Side-chain replacements in a minibinder against UbiE

A tyrosine, last in the target chain, offers its aromatic ring at a site otherwise made mostly of loops and strands. The target is the ubiquinone/menaquinone biosynthesis C-methylase UbiE from Carnobacteriaceae, and its partner is a 67-residue minibinder.

Target sequence: MTRKSSKLVPALRFRCLTVLYDPLMKWAQEETFKNRFIAQAELLPEQRVLDVGCGTGTLALMLKDTQPRATVMGLDADPEVLKLAQKKAQNSNIDISFHQGLSSHLPFDAAVFDHVFSSLLFHHLTLEMKHKTLQEAFRVLAPGGSLHILDFDKPQSFWMRLAFYPVQVLDGFETTRNHVTGILLEALREEGFEDIHETNQFNTIVGTVHMYSANKPY

Starting binder: MTPAEQLARLPPIDGLTFEEFVAWFREVGAGGASHEERPEARTTFKKWQLEARRLGITDAQFFALLR

The predicted pose of the binder on its target:
Amino acid sequence: MTRKSSKLVPALRFRCLTVLYDPLMKWAQEETFKNRFIAQAELLPEQRVLDVGCGTGTLALMLKDTQPRATVMGLDADPEVLKLAQKKAQNSNIDISFHQGLSSHLPFDAAVFDHVFSSLLFHHLTLEMKHKTLQEAFRVLAPGGSLHILDFDKPQSFWMRLAFYPVQVLDGFETTRNHVTGILLEALREEGFEDIHETNQFNTIVGTVHMYSANKPY
Amino acid sequence: MTPAEQLARLPPIDGLTFEEFVAWFREVGAGGASHEERPEARTTFKKWQLEARRLGITDAQFFALLR
Repeated sequence: MTRKSSKLVPALRFRCLTVLYDPLMKWAQEETFKNRFIAQAELLPEQRVLDVGCGTGTLALMLKDTQPRATVMGLDADPEVLKLAQKKAQNSNIDISFHQGLSSHLPFDAAVFDHVFSSLLFHHLTLEMKHKTLQEAFRVLAPGGSLHILDFDKPQSFWMRLAFYPVQVLDGFETTRNHVTGILLEALREEGFEDIHETNQFNTIVGTVHMYSANKPY
Repeated sequence: MTPAEQLARLPPIDGLTFEEFVAWFREVGAGGASHEERPEARTTFKKWQLEARRLGITDAQFFALLR
């Protein structure tokens, strides 16, 4: 029997740290980038805010909690998800209106919103649907309004496969070499947005999450 | 009162009266600086826009005053 006081075997100790680190990192990353995503808008009282693809309303509730005097609306195509979102808002006594609709055909008039938010929506869309969604966001934004996008660069399935090979991720290999061509940035420019920025990015075990902001001209 | 007169009666916002804000905004729009170089300008614009809404001035009327 080899006498390895290397019970401190680096691989085993490294795995223990990885197990504790991964749950804490997921929790910290989610709260951190959601808070930074909201903060980049610098919400003012009485501004009008739309969350496109709001799901069960988590981001919409956080937006309203951050600026209680803002008007926050959520939109999703799935009526069952919206029932849950409405229940969550009612249970929290938070005033948010939820609307059923498609991101490519928003049920709102032009120039209604000061901010449009989209979280984890665009990576599901074809290029054609990305353009249609950006056209609708542009239409419903007031002049000088802002679009905020939080999304992945690459298809989720690719990063899920990569996440099952943790050794290279832990060695800090070149996920930074995964610069995706600016397909979303180019679409934003083509649809008339200006001041287009990647404002932040976060590496996760399932991919890099990017934050963007873009402005509708005055 | 006209929308311009209503806004002109408000106290300064971010140290600017409405007329000073309009003059400054028009200078920036004429290519004096990019929006990226003047982030505080966007905040001041948004504050004036919100005051206009509180007074019942539409966004279209407000933007027309800035042209």

All structures and binding changes here are computed predictions, not laboratory measurements. Each step replaces residues in the incumbent, the best binder so far, and compares the variant with it.

1. Binder Phe25 in helix 2 and Phe45 in helix 3 both rest against target Tyr218. If I introduce Phe25Ile/Phe45Leu, does binding go down? Prediction: No, modelled binding holds steady. Ile25 loses touch with the target, Leu45 still meets the tyrosine, and binder Phe63 gains contact with target Pro143. Neither ring seems essential. The starting design remains the incumbent.

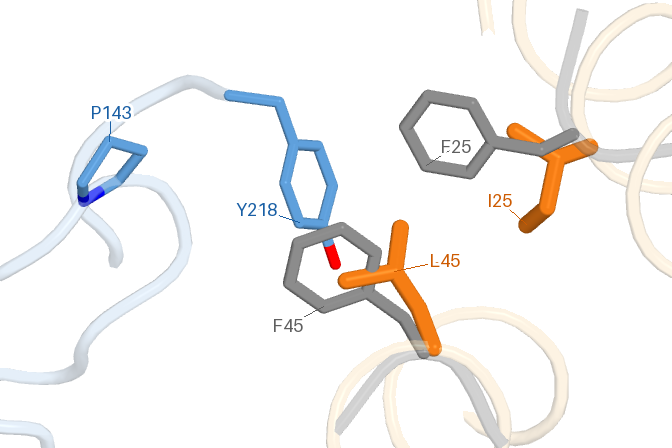
Phe25Ile/Phe45Leu near target Pro143 and Tyr218, with old side chains gray, new ones orange and target residues blue. Only one of the repeated predictions is pictured each time, with dashes for its possible hydrogen bonds; a bond that most other predictions lack is treated as absent in the text.

2. Binder Phe25 touches target Tyr218, while Thr43 in helix 3 only grazes target Glu42 and Leu44. What would you expect from Phe25Met/Thr43Lys? Prediction: Expect weaker binding, likely. The variant has no reliable bound position, so contacts cannot show which replacement is responsible. Neither is kept.

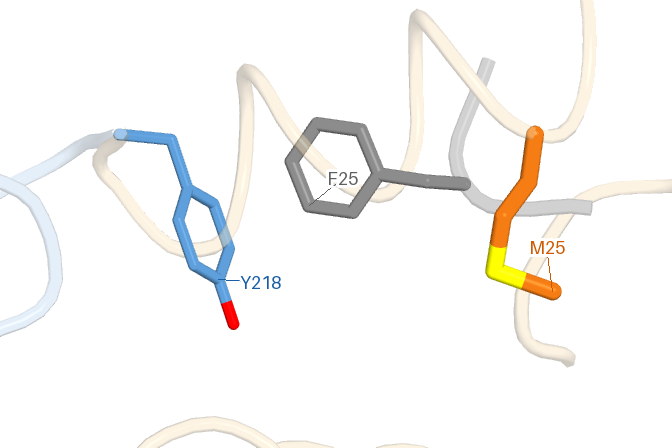
Phe25Met beside target Tyr218, overlaid on the incumbent's pose.

3. Imagine Thr43Gln/Phe63Ala, which changes that grazing threonine and removes a helix 4 ring lying against target Tyr218. How would affinity compare? Prediction: Computed affinity is far higher, and this variant becomes the incumbent. Gln43 hydrogen-bonds to the backbone of target Glu42, and Ala63 sits against target Pro143. Elsewhere, binder Arg38 and Arg42 form salt bridges with target Asp195, and binder Lys46 hydrogen-bonds to target Ser146. Longer polar reach and reduced bulk may together let helix 3 settle better, though neither replacement can be credited alone.

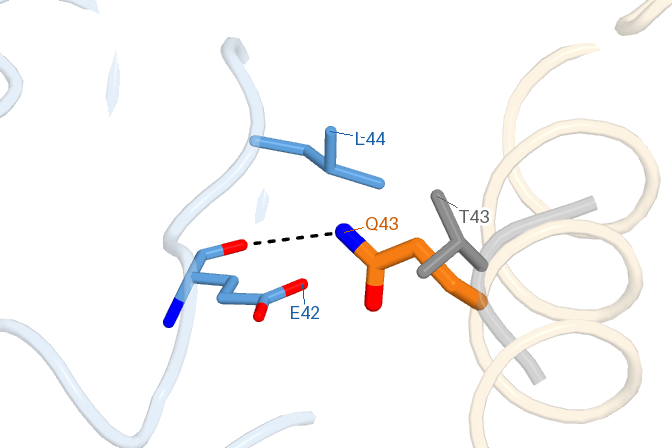
Thr43Gln with target Glu42 and Leu44.

4. Binder Leu50 in helix 3 nestles against target Leu44, Glu46 and Gln47. How does Leu50Met alter recognition of the target? Prediction: Modelled recognition worsens greatly, and leucine stays. No dependable complex emerges. Methionine is also hydrophobic, which suggests that this target loop prefers leucine's compact, branched shape.

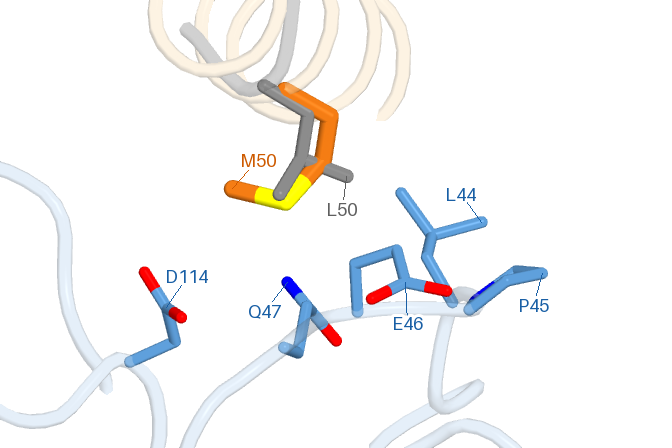
Leu50Met among target Leu44, Glu46 and Gln47.

5. In helix 3, binder Lys46 hydrogen-bonds to target Ser146, and binder Lys47 lies along target Leu44. Should I prioritize Lys46Arg/Lys47Phe when choosing binders to make? Prediction: No, predicted binding falls sharply, and the pair is dropped. The variant cannot be placed with confidence. Either bulkier group could crowd the interface, but this step does not separate them.

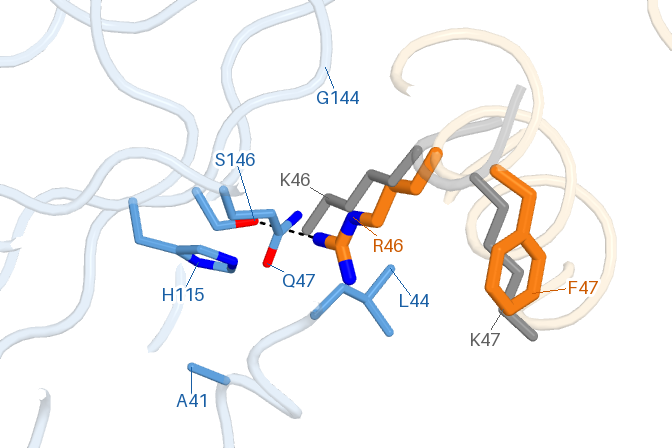
Lys46Arg/Lys47Phe near target Leu44, Gly144 and Ser146.

6. Binder Arg42 in helix 3 hydrogen-bonds to target Tyr218 and the backbones of Gly144 and Lys216. It also pairs with target Asp195 and leans on Asn215 and Tyr218. If I introduce Arg42Trp, does binding go down? Prediction: Yes, computed binding drops steeply, so arginine stays. The bound arrangement becomes uncertain, probably because tryptophan supplies neither the positive charge nor the spread of hydrogen-bond donors.

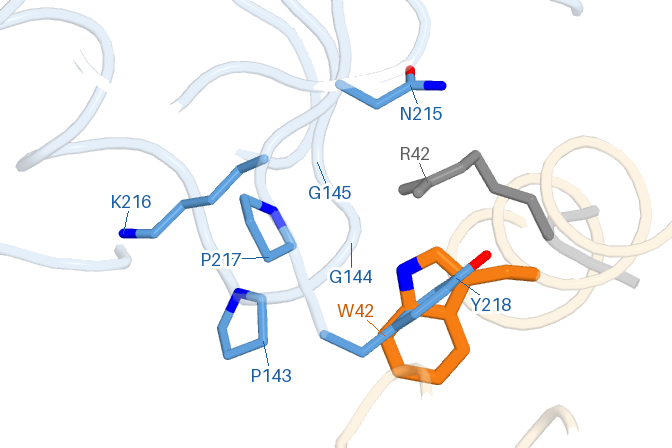
Arg42Trp on the incumbent's pose, with target Gly144, Asn215, Lys216 and Tyr218.

7. Binder Arg54 in helix 3 forms a salt bridge with target Glu46 but also sits near positively charged target Arg69. What would you expect from Arg54Glu? Prediction: Expect roughly unchanged binding, leaving the incumbent in place. Glu54 makes no lasting target contact. Losing an attraction may be offset by relieving a repulsion.

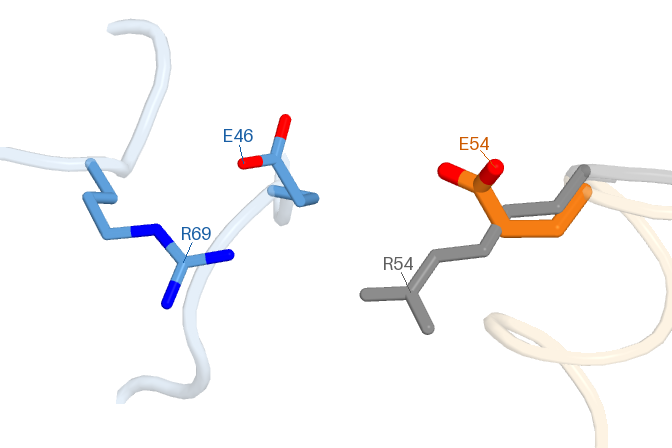
Arg54Glu with target Glu46 and Arg69.

8. Binder Asp59 in helix 4 forms a salt bridge with target Arg48 and touches target Pro143. Imagine a version differing only by Asp59Phe: how would its affinity compare? Prediction: Modelled affinity is far lower, and aspartate is retained. No convincing complex is found. A bulky neutral ring cannot replace the charge pairing, which is the likely cost.

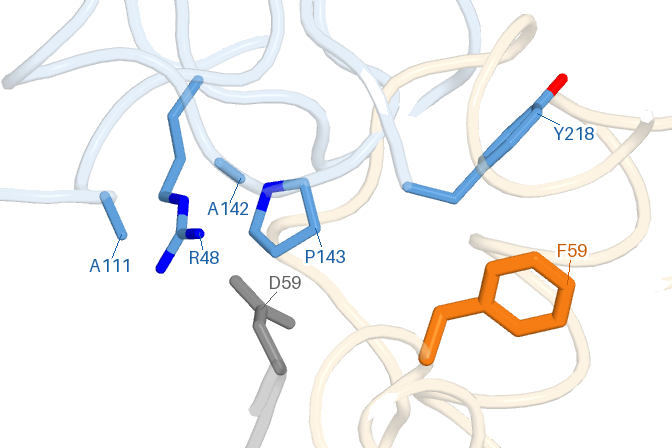
Asp59Phe on the incumbent's pose, near target Arg48 and Pro143.

9. Binder Phe45 contacts target Tyr218, and Gln49, a turn further along helix 3, hydrogen-bonds to the backbone of target Pro143. How does Phe45Met/Gln49Phe alter recognition? Prediction: Computed recognition is much worse, and neither replacement is kept. The binder's placement is unresolved. Phenylalanine cannot make glutamine's hydrogen bond, a plausible cause, although Met45 may contribute.

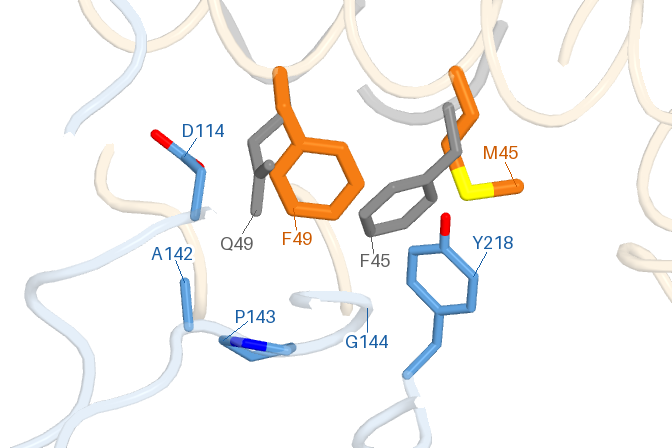
Phe45Met/Gln49Phe near target Pro143, Gly144 and Tyr218.

10. Binder Arg42 holds the polar network around target Asp195, while binder Arg54 pairs with target Glu46. Should I prioritize Arg42Phe/Arg54Asn? Prediction: No, set it aside, as predicted binding falls heavily. There is no trustworthy bound structure. Since position 54 tolerates glutamate and position 42 rejects tryptophan, losing Arg42 is the likelier cause.

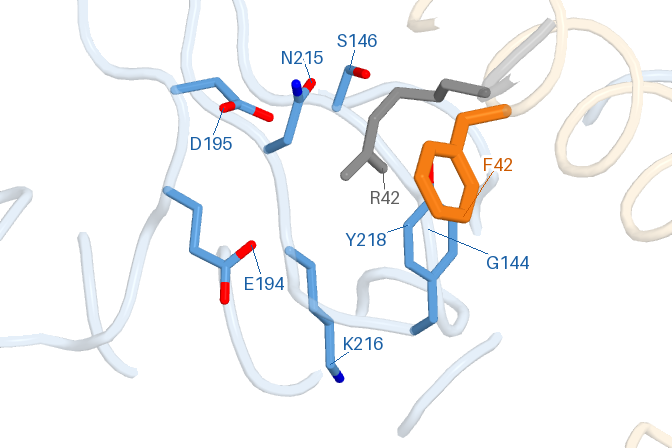
Arg42Phe on the incumbent's pose, with target Gly144, Glu194, Asp195 and Tyr218.

11. Binder Leu50 touches target Leu44, Gln47 and the acidic Glu46. If I introduce Leu50Lys, does binding go down? Prediction: Yes, modelled binding drops a long way, and leucine remains. The variant finds no clear seat, despite the possibility of pairing with that glutamate. As with methionine, a flexible, unbranched chain seems a poor substitute here.

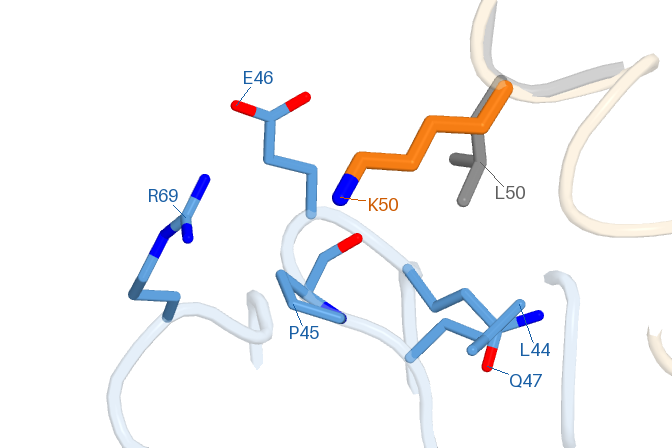
Leu50Lys on the incumbent's pose, beside target Leu44, Glu46 and Gln47.

12. Binder Phe45 presses its ring against target Tyr218. What would you expect if Phe45Ala were applied? Prediction: Expect much stronger binding, probably, making this the new incumbent. Ala45 still touches the tyrosine, which now hydrogen-bonds to binder Gln49 instead of Arg42. Arg42 gains a salt bridge with target Glu194, binder Gln43 rests against target Glu42, and binder Arg54 loses its bridge to target Glu46. A very small side chain may give neighbouring polar groups room to rearrange, which leucine in step 1 perhaps does not.

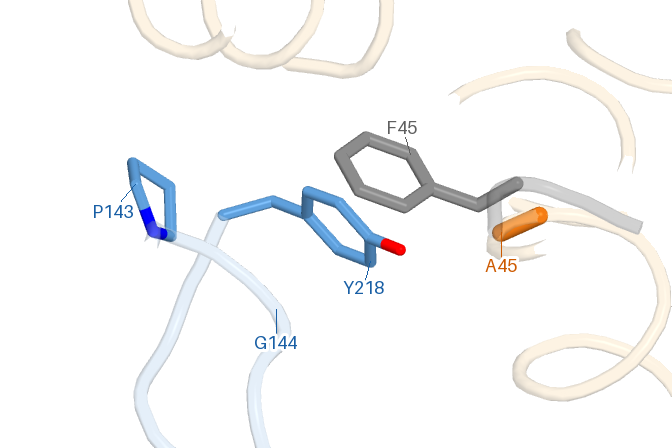
Phe45Ala with target Pro143, Gly144 and Tyr218.

13. Arg67, in the binder's terminal loop, hydrogen-bonds to the backbone of target Tyr218. Imagine changing only Arg67Leu: how would affinity compare? Prediction: Computed affinity is much lower, so arginine is kept. No reliable arrangement appears. The polar contact may secure the target's chain end in a way that leucine cannot.

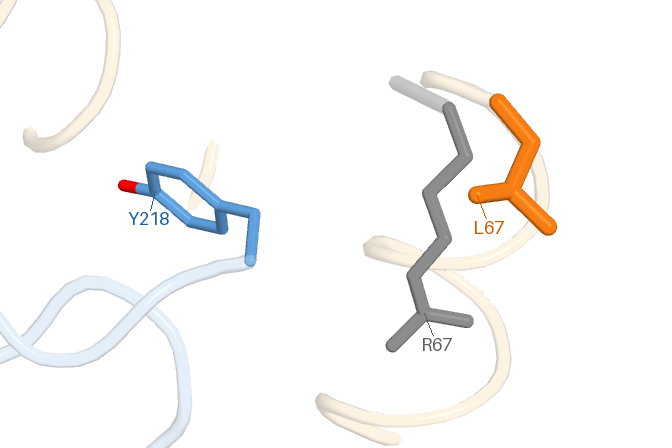
Arg67Leu on the incumbent's pose, next to target Tyr218.

14. Binder Ala45 meets target Tyr218, and binder Leu50 covers target Leu44, Glu46 and Gln47. How does Ala45Asp/Leu50Phe alter recognition? Prediction: Modelled recognition deteriorates severely, and the incumbent stands. The complex is too uncertain to interpret. Burying a charge beside the tyrosine or forcing a ring into leucine's place could each be costly.

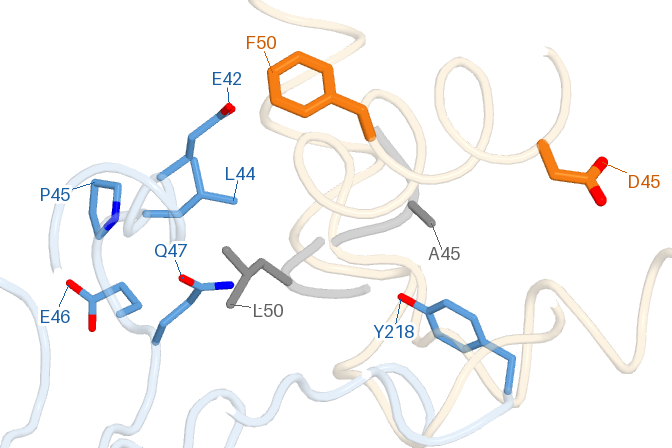
Ala45Asp/Leu50Phe on the incumbent's pose, with target Leu44, Glu46, Gln47 and Tyr218.

15. Binder Lys46 hydrogen-bonds to target Ser146, whereas Gln61 in binder helix 4 has no regular target partner. Should I prioritize Lys46Arg/Gln61Glu? Prediction: No particular reason, as predicted binding is about the same, and the pair is not adopted. Arg46 keeps the serine bond and adds one to the backbone of target Gly144. Glu61 stays unengaged, and binder Gln43 loses its packing against target Glu42. This tolerance of arginine points toward Lys47Phe as the trouble in step 5, although the incumbent has since changed.

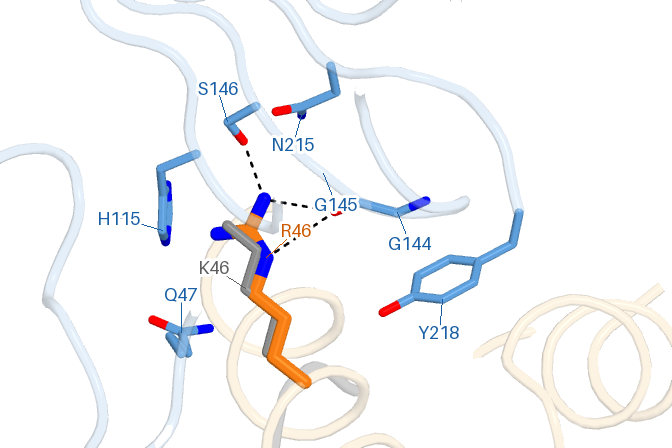
Lys46Arg near target Gly144 and Ser146.

16. Binder Phe25 touches target Tyr218, and binder Gln43 lies against target Glu42 and hydrogen-bonds to its backbone. If I introduce Phe25Tyr/Gln43His, does binding go down? Prediction: No, computed binding holds steady, and the incumbent stays. Tyr25 preserves the ring contact. His43 rests on target Glu42 and Leu44 without the hydrogen bond, and binder Arg42 loses its bond to target Gly144. The added packing may compensate, and neither bond appears indispensable.

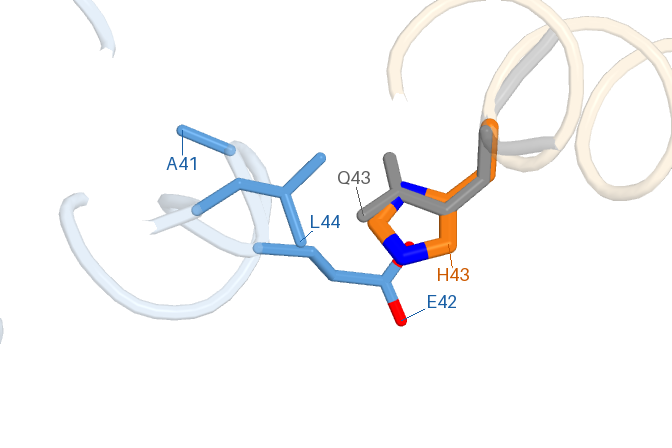
Gln43His with target Ala41, Glu42 and Leu44.

17. Binder Glu40 in helix 3 and Gln61 in helix 4 make no persistent contact with the target. What would you expect from Glu40Lys/Gln61Glu? Prediction: Expect roughly unchanged binding, with no change of incumbent. Neither new side chain engages the target, so charge at these positions probably matters little.

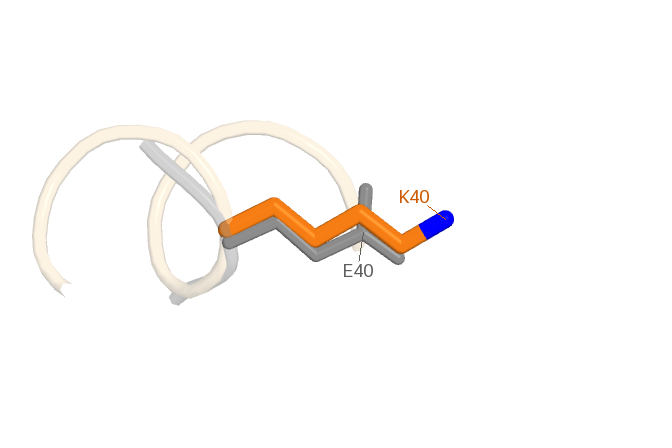
Glu40Lys, with no target residue near enough to draw.

The best design overall carries Thr43Gln/Phe45Ala/Phe63Ala, from steps 3 and 12. Its interface is modelled with confidence, and its predicted binding is far better than that of the start.

Final binder: MTPAEQLARLPPIDGLTFEEFVAWFREVGAGGASHEERPEARQTAKKWQLEARRLGITDAQFAALLR

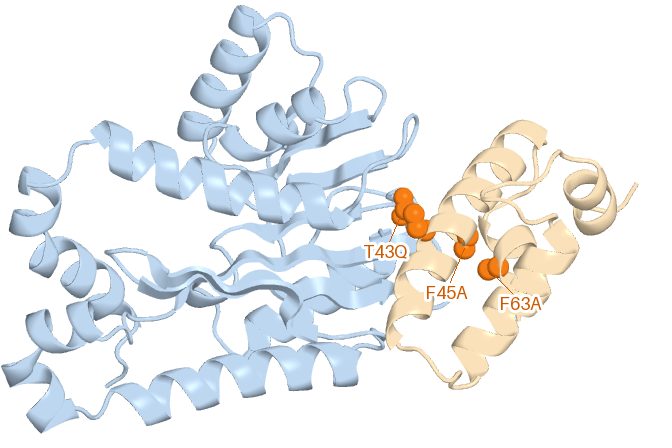
The whole final complex, with the target pale blue, the binder pale orange and side chains that differ from the start as orange spheres.

The predictions favor a binder that surrounds target Tyr218 without crowding it. That means alanine at binder positions 45 and 63, hydrophobic support from Phe25, Phe62 and Leu66, and hydrogen bonds from Gln49 and Arg67. The benefit of Ala63 is seen only together with Gln43.

Around this centre, they favor binder Arg42, joined by Arg38, facing target Glu194 and Asp195, and binder Asp59 facing target Arg48. Binder position 46 suits a positive hydrogen-bond donor for target Ser146, position 43 suits glutamine or histidine against target Glu42, and position 50 suits leucine against the target's Leu44 loop. Binder positions 25, 40, 54 and 61 allow some variation.

The predictions advise against aromatic rings at binder positions 42 and 59, methionine or lysine at 50, and leucine at 67. On the weaker evidence of paired replacements, they also disfavor phenylalanine at 47, 49 or 50, aspartate at 45, and Met25 combined with Lys43.